Redesigning a minibinder against a MarR family regulator

We began with a 63-residue minibinder that laid two helices against its target, a DNA-binding transcriptional regulator of the MarR family from Methanohalophilus. All structures and binding outcomes here were computed, not measured.

The target sequence: MIQDEHVHSLGAMIACLHRHNLRYLSQELEIYGIGGGQFRFLLALYHVDGIRPEELSRMLMVNRATVTRALKRLEDAGYVQRTPDPEDRRALVVNLTEEGHRMHRFIRQLSQKRSESMLAGFSEEEKTLFRNLLEKAI

The starting binder: MTLEEELKQAQEQAAGLARIIAAIEESGDTSPKAMERYGAAAYQLPWVELYIEYLQDEIAKEQ

This is the structural model for those sequences.
């Protein structure tokens, strides 16, 4: 990934903004036990609760040992729990705890705050145009 | 698997993602398939970079 001085394609600029947002969120979440080793696993679980670790490994393209370690840390922090799969009691499924769901709401608020900060140098007209153009491109 | 082995694998993954991005940028390929590959790689690479930093920090604590 090229640093900001070399960014001039649209794709590179979007990737740069994505990278900066992730670093901001990761830094803010460190004190809650959600560091760089756990963050993407927790986010994935907000979309696919009740999933097996091997499915998570495939989805995020990381090995099983990495998934196991991340889930253990998230479980120790109180955000996830692993319970027997109702369809196969030898297997485990991963679910968010109530605290995990509260953390999801907090992360959404933090992300909104970051987005507002990112656009703080824009006029109201520029903010409206920027959002409209992004929606048009999506 | 040791932290050092995980770090090596994560670094190889990051290098592979970076190569995908670079190859598409160099070729100028804007086909839907190329843009999907580019988007996936660009989305994943910063996640892997954060994990690499985490692993490096954990290894440093053990020394």
């Amino acid at each position: 990934m090229i640093q900001d001085e070399h960014v001039h394609s649209l794709g590179a600029m979007i990737a740069c903004l994505h990278r900066h947002n992730l670093r901001y969120l990761s830094q803010e979440l460190e004190i809650y036990g959600i560091g760089g080793g756990q963050f993407r696993f927790l986010l994935a679980l907000y979309h696919v609760d009740g999933i097996r670790p091997e499915e998570l490994s495939r989805m995020l393209m990381v090995n099983r040992a990495t998934v196991t370690r991340a889930l253990k840390r998230l479980e120790d922090a109180g955000y996830v729990q692993r319970t027997p799969d109702p369809e196969d009691r030898r297997a485990l499924v991963v679910n968010l705890t109530e605290e995990g769901h509260r953390m999801h709401r907090f992360i959404r608020q933090l992300s909104q705050k970051r987005s507002e900060s990112m656009l703080a140098g824009f006029s109201e007209e520029e903010k409206t145009l920027f959002r409209n153009l992004l929606e048009k491109a999506i | 698997m040791t932290l050092e082995e995980e770090l090596k694998q994560a670094q190889e993954q990051a290098a592979g993602l970076a190569r995908i991005i670079a190859a598409i940028e160099e070729s100028g390929d804007t086909s839907p398939k190329a843009m999907e590959r580019y988007g996936a790689a660009a989305y994943q690479l910063p996640w892997v970079e954060l994990y690499i930093e985490y692993l490096q920090d954990e290894i440093a604590k053990e020394q």

The binder's second helix made most of the contacts. Its W47 sat among target L22, F39, R40 and L43, flanked by binder P46 and L50, while its Y51 and Y54 rested against a glycine-rich target loop. Binder E49, E53 and E58 formed salt bridges with target R19, R23 and R73, respectively. From the first helix, E6 paired with target R69, and Q9 hydrogen-bonded to target N63. A script chose the changes, applying each step to the best design so far, which I will call the baseline.

Step 1. Against the target, E49Q made for a worse predicted binder. Glutamine kept roughly the size of glutamate but lacked the charge that had paired with target R19. Losing that attraction may have mattered in this design, although the variant could not be placed reliably. The starting design remained the baseline.

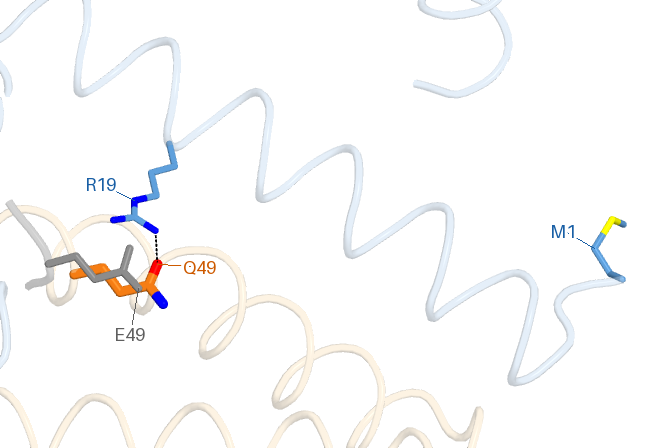
E49Q near target M1 and R19, with the old side chain in gray, the new one in orange and target residues in blue. Here and below, any dashes link polar atoms that lie close in one sampled model; the text goes by what most predictions agree on, which may be fewer bonds.

Step 2. Our model suggested that E6K/E25S/L50F/E53D hindered recognition of the target. These changes reversed the charge facing target R69, shortened the acid paired with target R23, enlarged the side chain against target L22 and S26, and trimmed a peripheral glutamate. No dependable binding arrangement emerged to show which mattered, and none was kept.

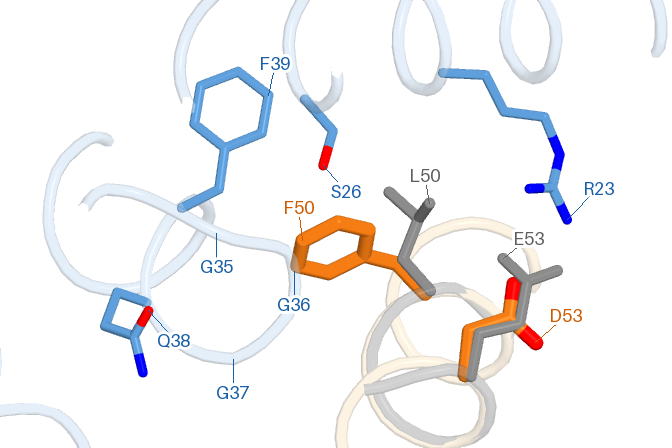
L50F/E53D laid onto the earlier design's pose, near target R23, S26 and G35 through F39.

Step 3. Consider A22K, which tended to improve predicted binding. Neither alanine nor lysine at this first-helix position touched the target consistently, so the contacts did not explain the gain. K22 entered the baseline.

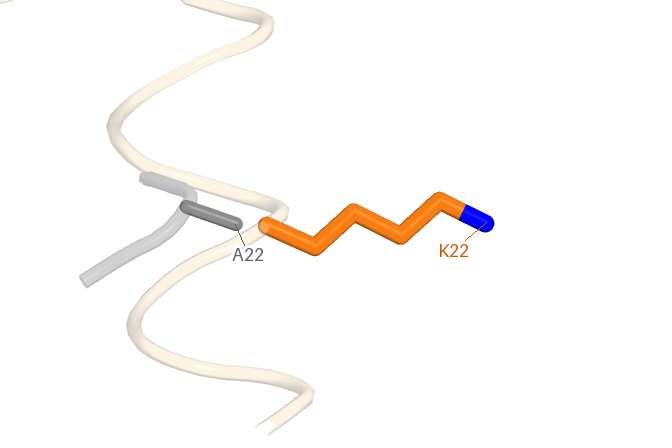
A22K, with no target residue close enough to be drawn.

Step 4. Next came Y54D/D57K, and computed affinity improved. Binder Y54 had rested on target G36 and G37. The smaller aspartate kept those contacts, added target G35, hydrogen-bonded to target Q38 and paired with target R73. Binder K57 formed a salt bridge with target E30, where D57 had lacked a partner, and binder Q44 gained a hydrogen bond to target R40. Better charge matching plausibly helped, though neither change was tested alone. Both were carried forward.

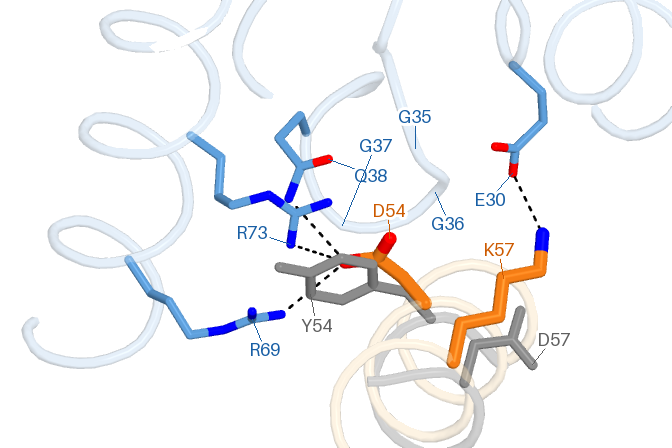
Y54D/D57K with target E30, G35 through Q38, R69 and R73.

Step 5. The expected effect of E49Y on affinity was strongly detrimental. The salt bridge to target R19 vanished, and tyrosine found no lasting contact in return. Binder D54 also traded its packing on target G36 and G37 for a hydrogen bond to the G36 backbone. Either disturbance could have contributed, and the baseline stood.

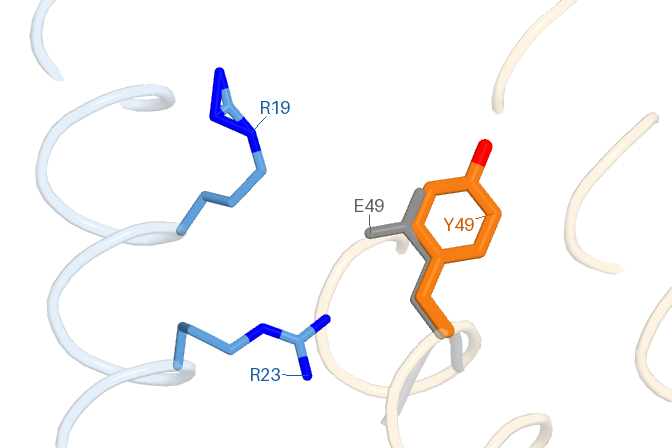
E49Y beside target R19 and R23.

Step 6. We evaluated A10F/Y51H, and this binder was predicted to bind more strongly than the baseline. On the first helix, phenylalanine reached target V62 and T66, where alanine had made no regular contact. On the second, histidine stayed against target G37 but gave up tyrosine's packing and hydrogen bond with target T66. Binder E6 also settled against that threonine. The added first-helix packing may have outweighed the loss, and we kept the pair.

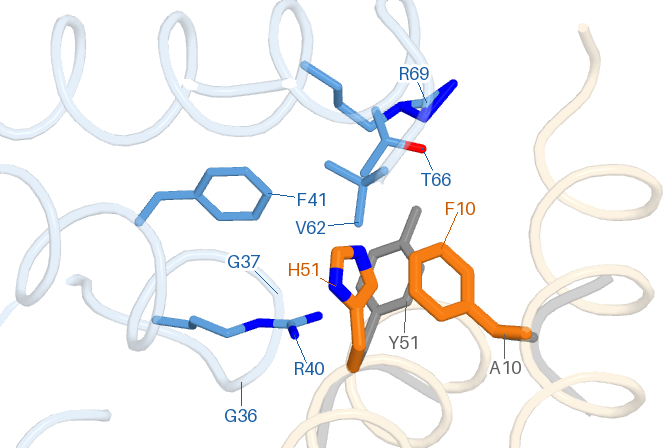
A10F/Y51H with target G36, G37, R40, F41, V62, T66 and R69.

Step 7. In the calculations, E25R/E53F made for a far worse binder. Binder position 25 had no stable partner before or after, whereas F53 abandoned the salt bridge to target R23 without replacing it. Binder L50 and E58 gained packing on target F39 and R73, and a like-charge encounter between binder D54 and target E30 disappeared, but these apparently did not compensate. The lost salt bridge was the likeliest cost, and both changes were dropped.

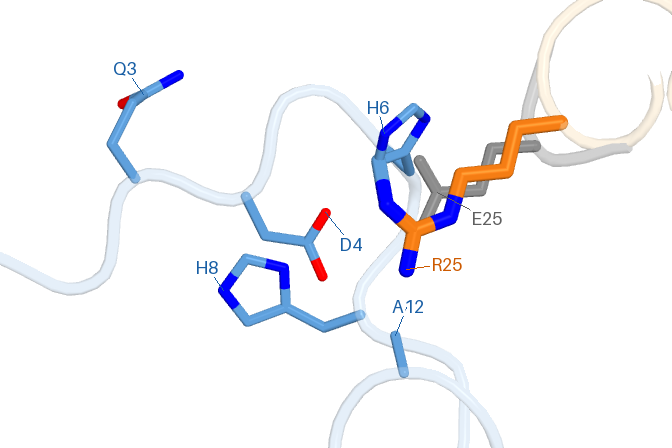
E25R near target Q3, D4, H6, H8 and A12.

Step 8. Our model suggested that A42Y hindered recognition. This second-helix alanine had only grazed target A15 and H18, and tyrosine pressed against A15. The contacts offered no clear reason for the decline, a reminder that extra packing need not help. Alanine stayed.

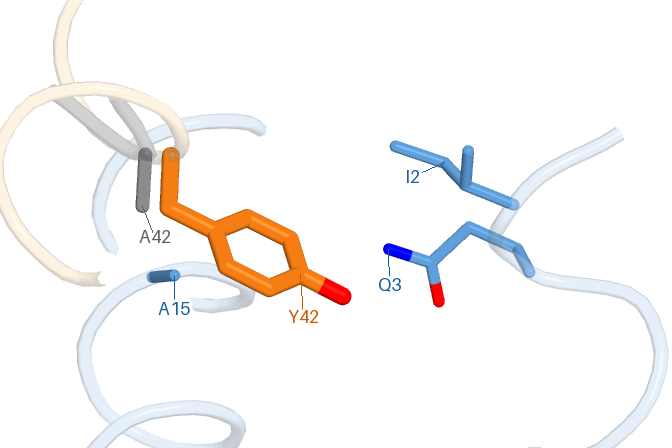
A42Y near target I2, Q3 and A15.

Step 9. Take M35Y/E58Q, which tended to leave modelled binding alone. Tyrosine reached target V7, where methionine had been unengaged. Binder Q58 replaced the salt bridge to target R73 with a hydrogen bond and packing, suggesting that a neutral polar group could serve there. The baseline did not change.

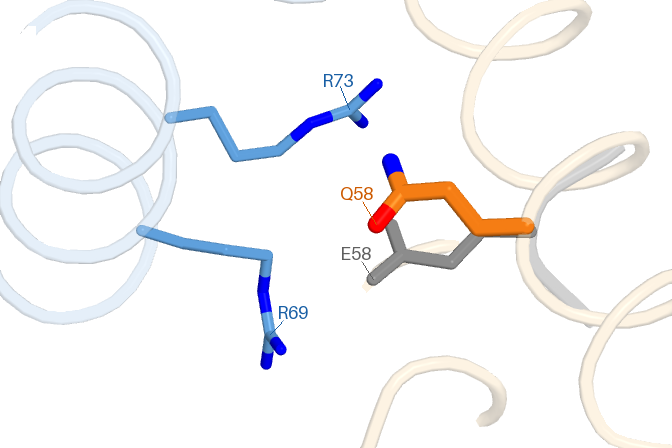
E58Q beside target R69 and R73.

Step 10. With Q13K/M35Q/Q44N/E49Q, predicted affinity improved. Binder K13 gained a hydrogen bond to the backbone of target M61, a natural role for a long hydrogen-bond donor. The shorter N44 preserved the bond to target R40, binder position 35 remained unengaged, and binder M1 gained packing on target A65. Binder Q49 lost the salt bridge to target R19, so a change that had been unfavorable alone was tolerated in this setting. No single change could claim the credit, and all four entered the baseline.

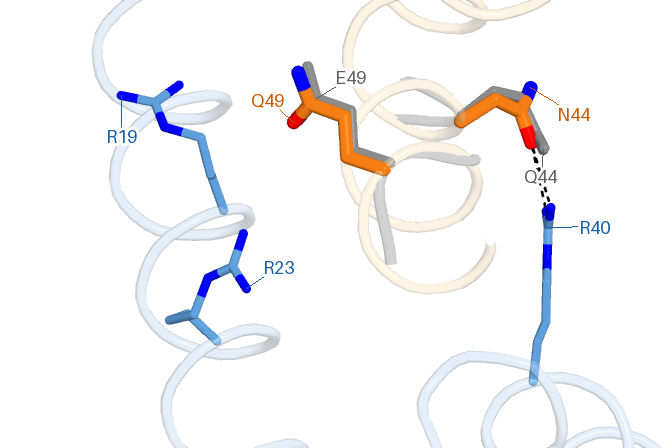
Q44N/E49Q with target R19, R23 and R40.

Step 11. For M1F/E58Q, essentially no effect on affinity was expected. Phenylalanine reproduced methionine's packing on target N63 and A65, and its backbone still bonded to target R69. Binder Q58 again held target R73 without a charge, while binder Y38 lost contact with target G11. Both swaps seemed to preserve their local roles, but neither was adopted.

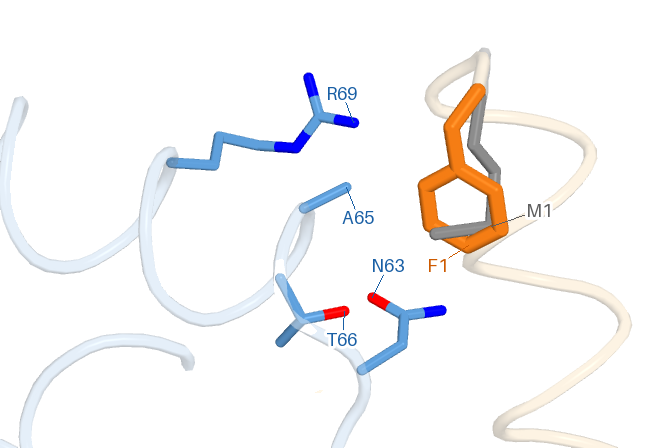
M1F near target N63, A65, T66 and R69.

Step 12. We evaluated E6N/F10N/Y38F/Y43Q, and computed binding was far weaker than the baseline's. Binder N6 only brushed target T66 and R69, which glutamate had held by a hydrogen bond and a salt bridge, and N10 lost the ring's packing on T66. Binder F38 let go of target A12, while Q43 kept its backbone bond to target H18 but no longer lay against it. Binder M1, L3 and Q9 lost contacts too. New salt bridges from binder D54 and E58 to target R69, and packing of binder H51 on target T66, apparently could not repay such widespread losses. We kept the baseline.

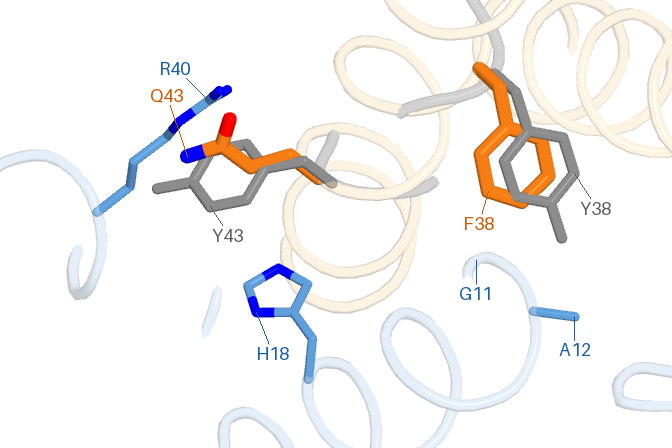
Y38F/Y43Q with target G11, A12, H18 and R40.

Step 13. Against the target, Y38W/D54N made for a much poorer predicted binder. Tryptophan covered target G11 and A12 just as tyrosine had. Asparagine, though close to aspartate in size, lost contact with target G35 and the hydrogen bonds to target Q38 and the G37 backbone. That suggested the loop preferred a carboxylate, whose oxygens both accept hydrogen bonds, although a cost from tryptophan could not be excluded. Neither was retained.

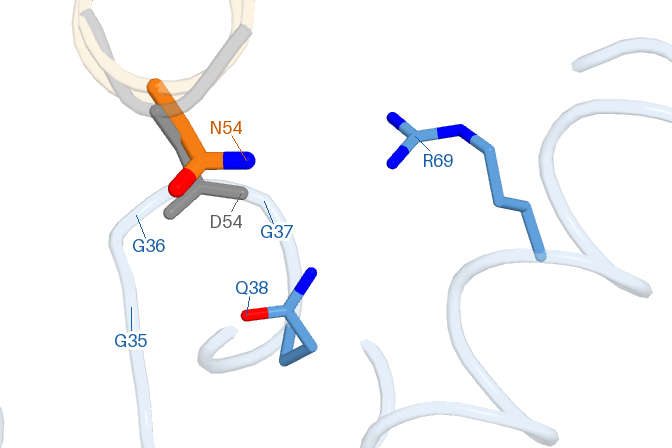
D54N beside target G35 through Q38 and R69.

Step 14. Our model suggested that M1E/E6D/K13E/Y38L severely hindered recognition. The changes put an acid where methionine had packed, shortened the partner of target R69, removed the donor to the backbone of target M61, and took away the ring over target G11 and A12. Without a trustworthy placement of the variant, these remained only possible causes. The baseline stood.

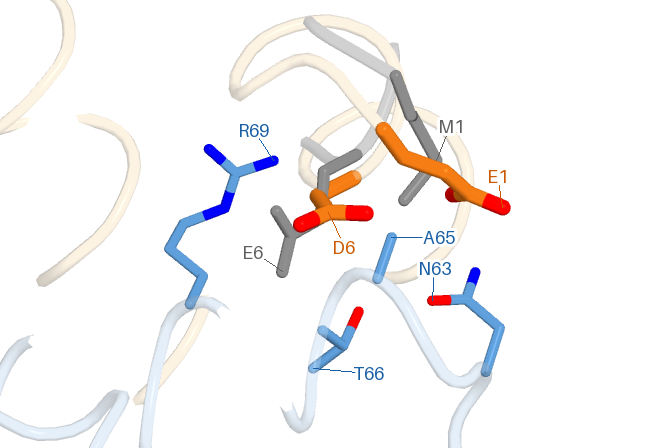
M1E/E6D laid onto the earlier design's pose, near target N63, A65, T66 and R69.

Step 15. Consider F10Q/W47V, which greatly worsened predicted binding. Valine kept contact with target R40 but lost L22, F39 and L43, the hydrophobic patch that tryptophan had covered, and glutamine lost target T66. The binder shifted, and its M1, E6 and Q9 lost contacts even as its H51 and D54 gained some. The two rings had probably helped seat the helices, and both stayed in the baseline.

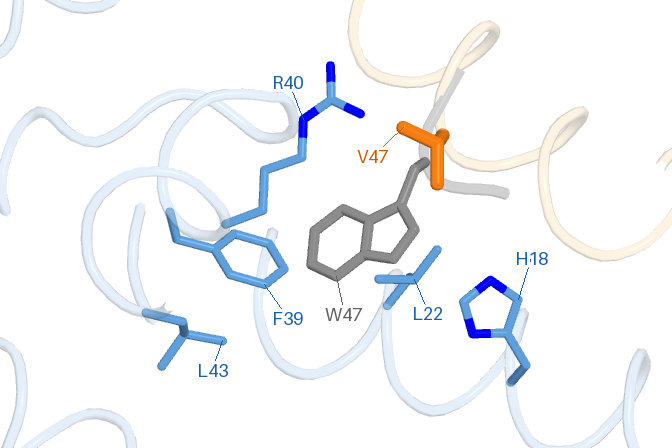
W47V among target H18, L22, F39, R40 and L43.

Step 16. Next came K57N, and computed affinity was about maintained. The salt bridge to target E30 disappeared with nothing in its place, so it seemed to contribute little. In hindsight, that pointed toward Y54D as the more useful change in step 4. The baseline kept K57.

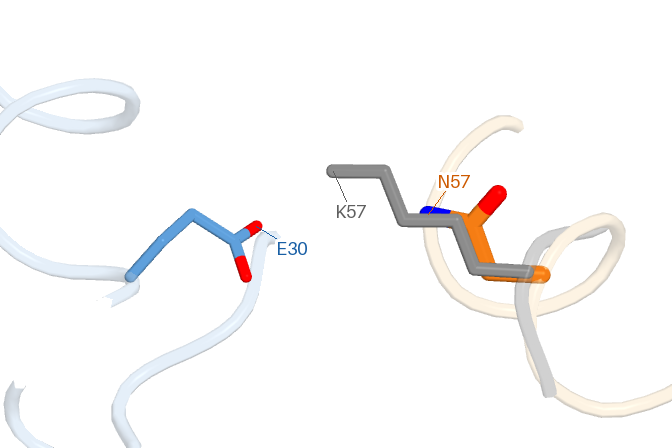
K57N beside target E30.

Step 17. The predicted effect of H51E/D54Y on affinity was heavily detrimental. Histidine had rested on target G37, whereas glutamate merely skimmed that region. Tyrosine still lay on the loop and hydrogen-bonded to target Q38 and R73, but lost target G35 and the bond to the G37 backbone. Binder M1 also left target A65. A poorer fit to the loop was a plausible cause, and the pair was discarded.

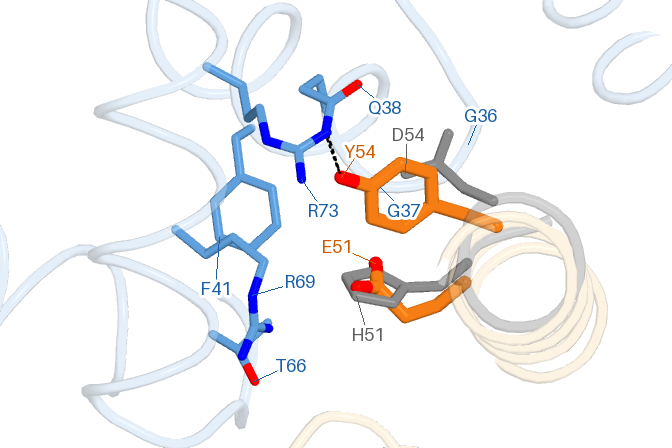
H51E/D54Y with target G36 through Q38, F41, T66, R69 and R73.

Step 18. We evaluated D54H/K57D, and this binder was expected to bind far more weakly than the baseline. Histidine stayed against target G36 and G37 without aspartate's hydrogen bonds, D57 lost the pairing with target E30, and binder M1 slipped off target A65. Since that pairing had seemed dispensable, suspicion fell on D54H, though an acid near target E30 might also have hurt. Neither change was kept.

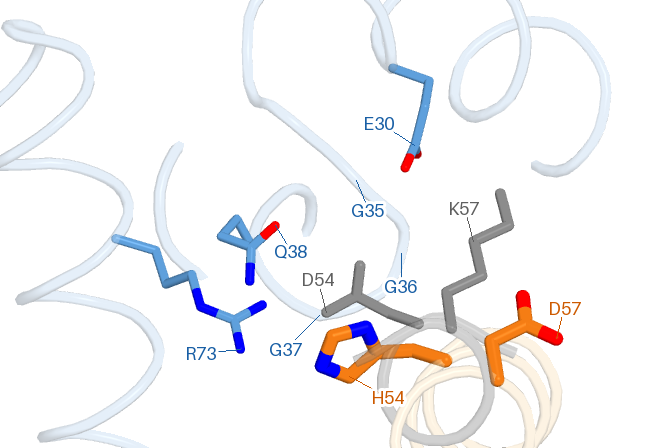
D54H/K57D with target E30, G35 through Q38 and R73.

Step 19. In the model, L3S/E6W made for a far worse binder. Serine lost leucine's packing on target R69, and tryptophan exchanged glutamate's hold on target T66 and R69 for contact with A65. Binder M1, Q9 and K13 lost contacts as well, despite gains at binder H51, D54 and L55. The first helix appeared to have loosened its grip, and the baseline stood.

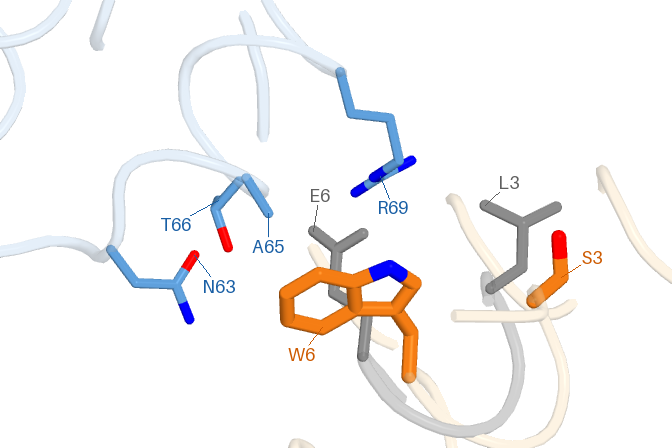
L3S/E6W near target N63, A65, T66 and R69.

The best design was therefore the one from step 10, carrying A10F/Q13K/A22K/M35Q/Q44N/E49Q/Y51H/Y54D/D57K. It was predicted to bind far better than the start, with a confidently modelled interface.

Its sequence: MTLEEELKQFQEKAAGLARIIKAIEESGDTSPKAQERYGAAAYNLPWVQLHIEDLQKEIAKEQ

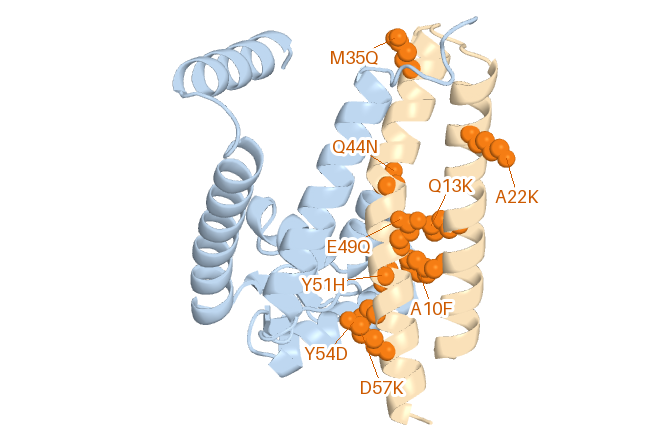
The final complex, with the target in pale blue, the binder in pale orange and side chains that differ from the start as orange spheres.

So what did this target want? On the binder's second helix, the predictions favored a large aromatic at 47 over target L22, F39 and L43, a glutamate at 53 facing target R23, and an aspartate at 54 accepting hydrogen bonds from the glycine-rich loop, with histidine nearby at 51. On the first helix, they favored glutamate at 6 for target T66 and R69, an aromatic at 10 against T66, and a long donor at 13 for the backbone of target M61. Most of these preferences were inferred from changes made in groups.

The predictions tolerated neutral polar residues at binder positions 57 and 58, while the need for an acid at 49 depended on context. They argued against tyrosine at 42 or 49, against designs that shrank the rings at 10 and 47, and against those that replaced the acids at 6, 53 or 54, even with close chemical relatives.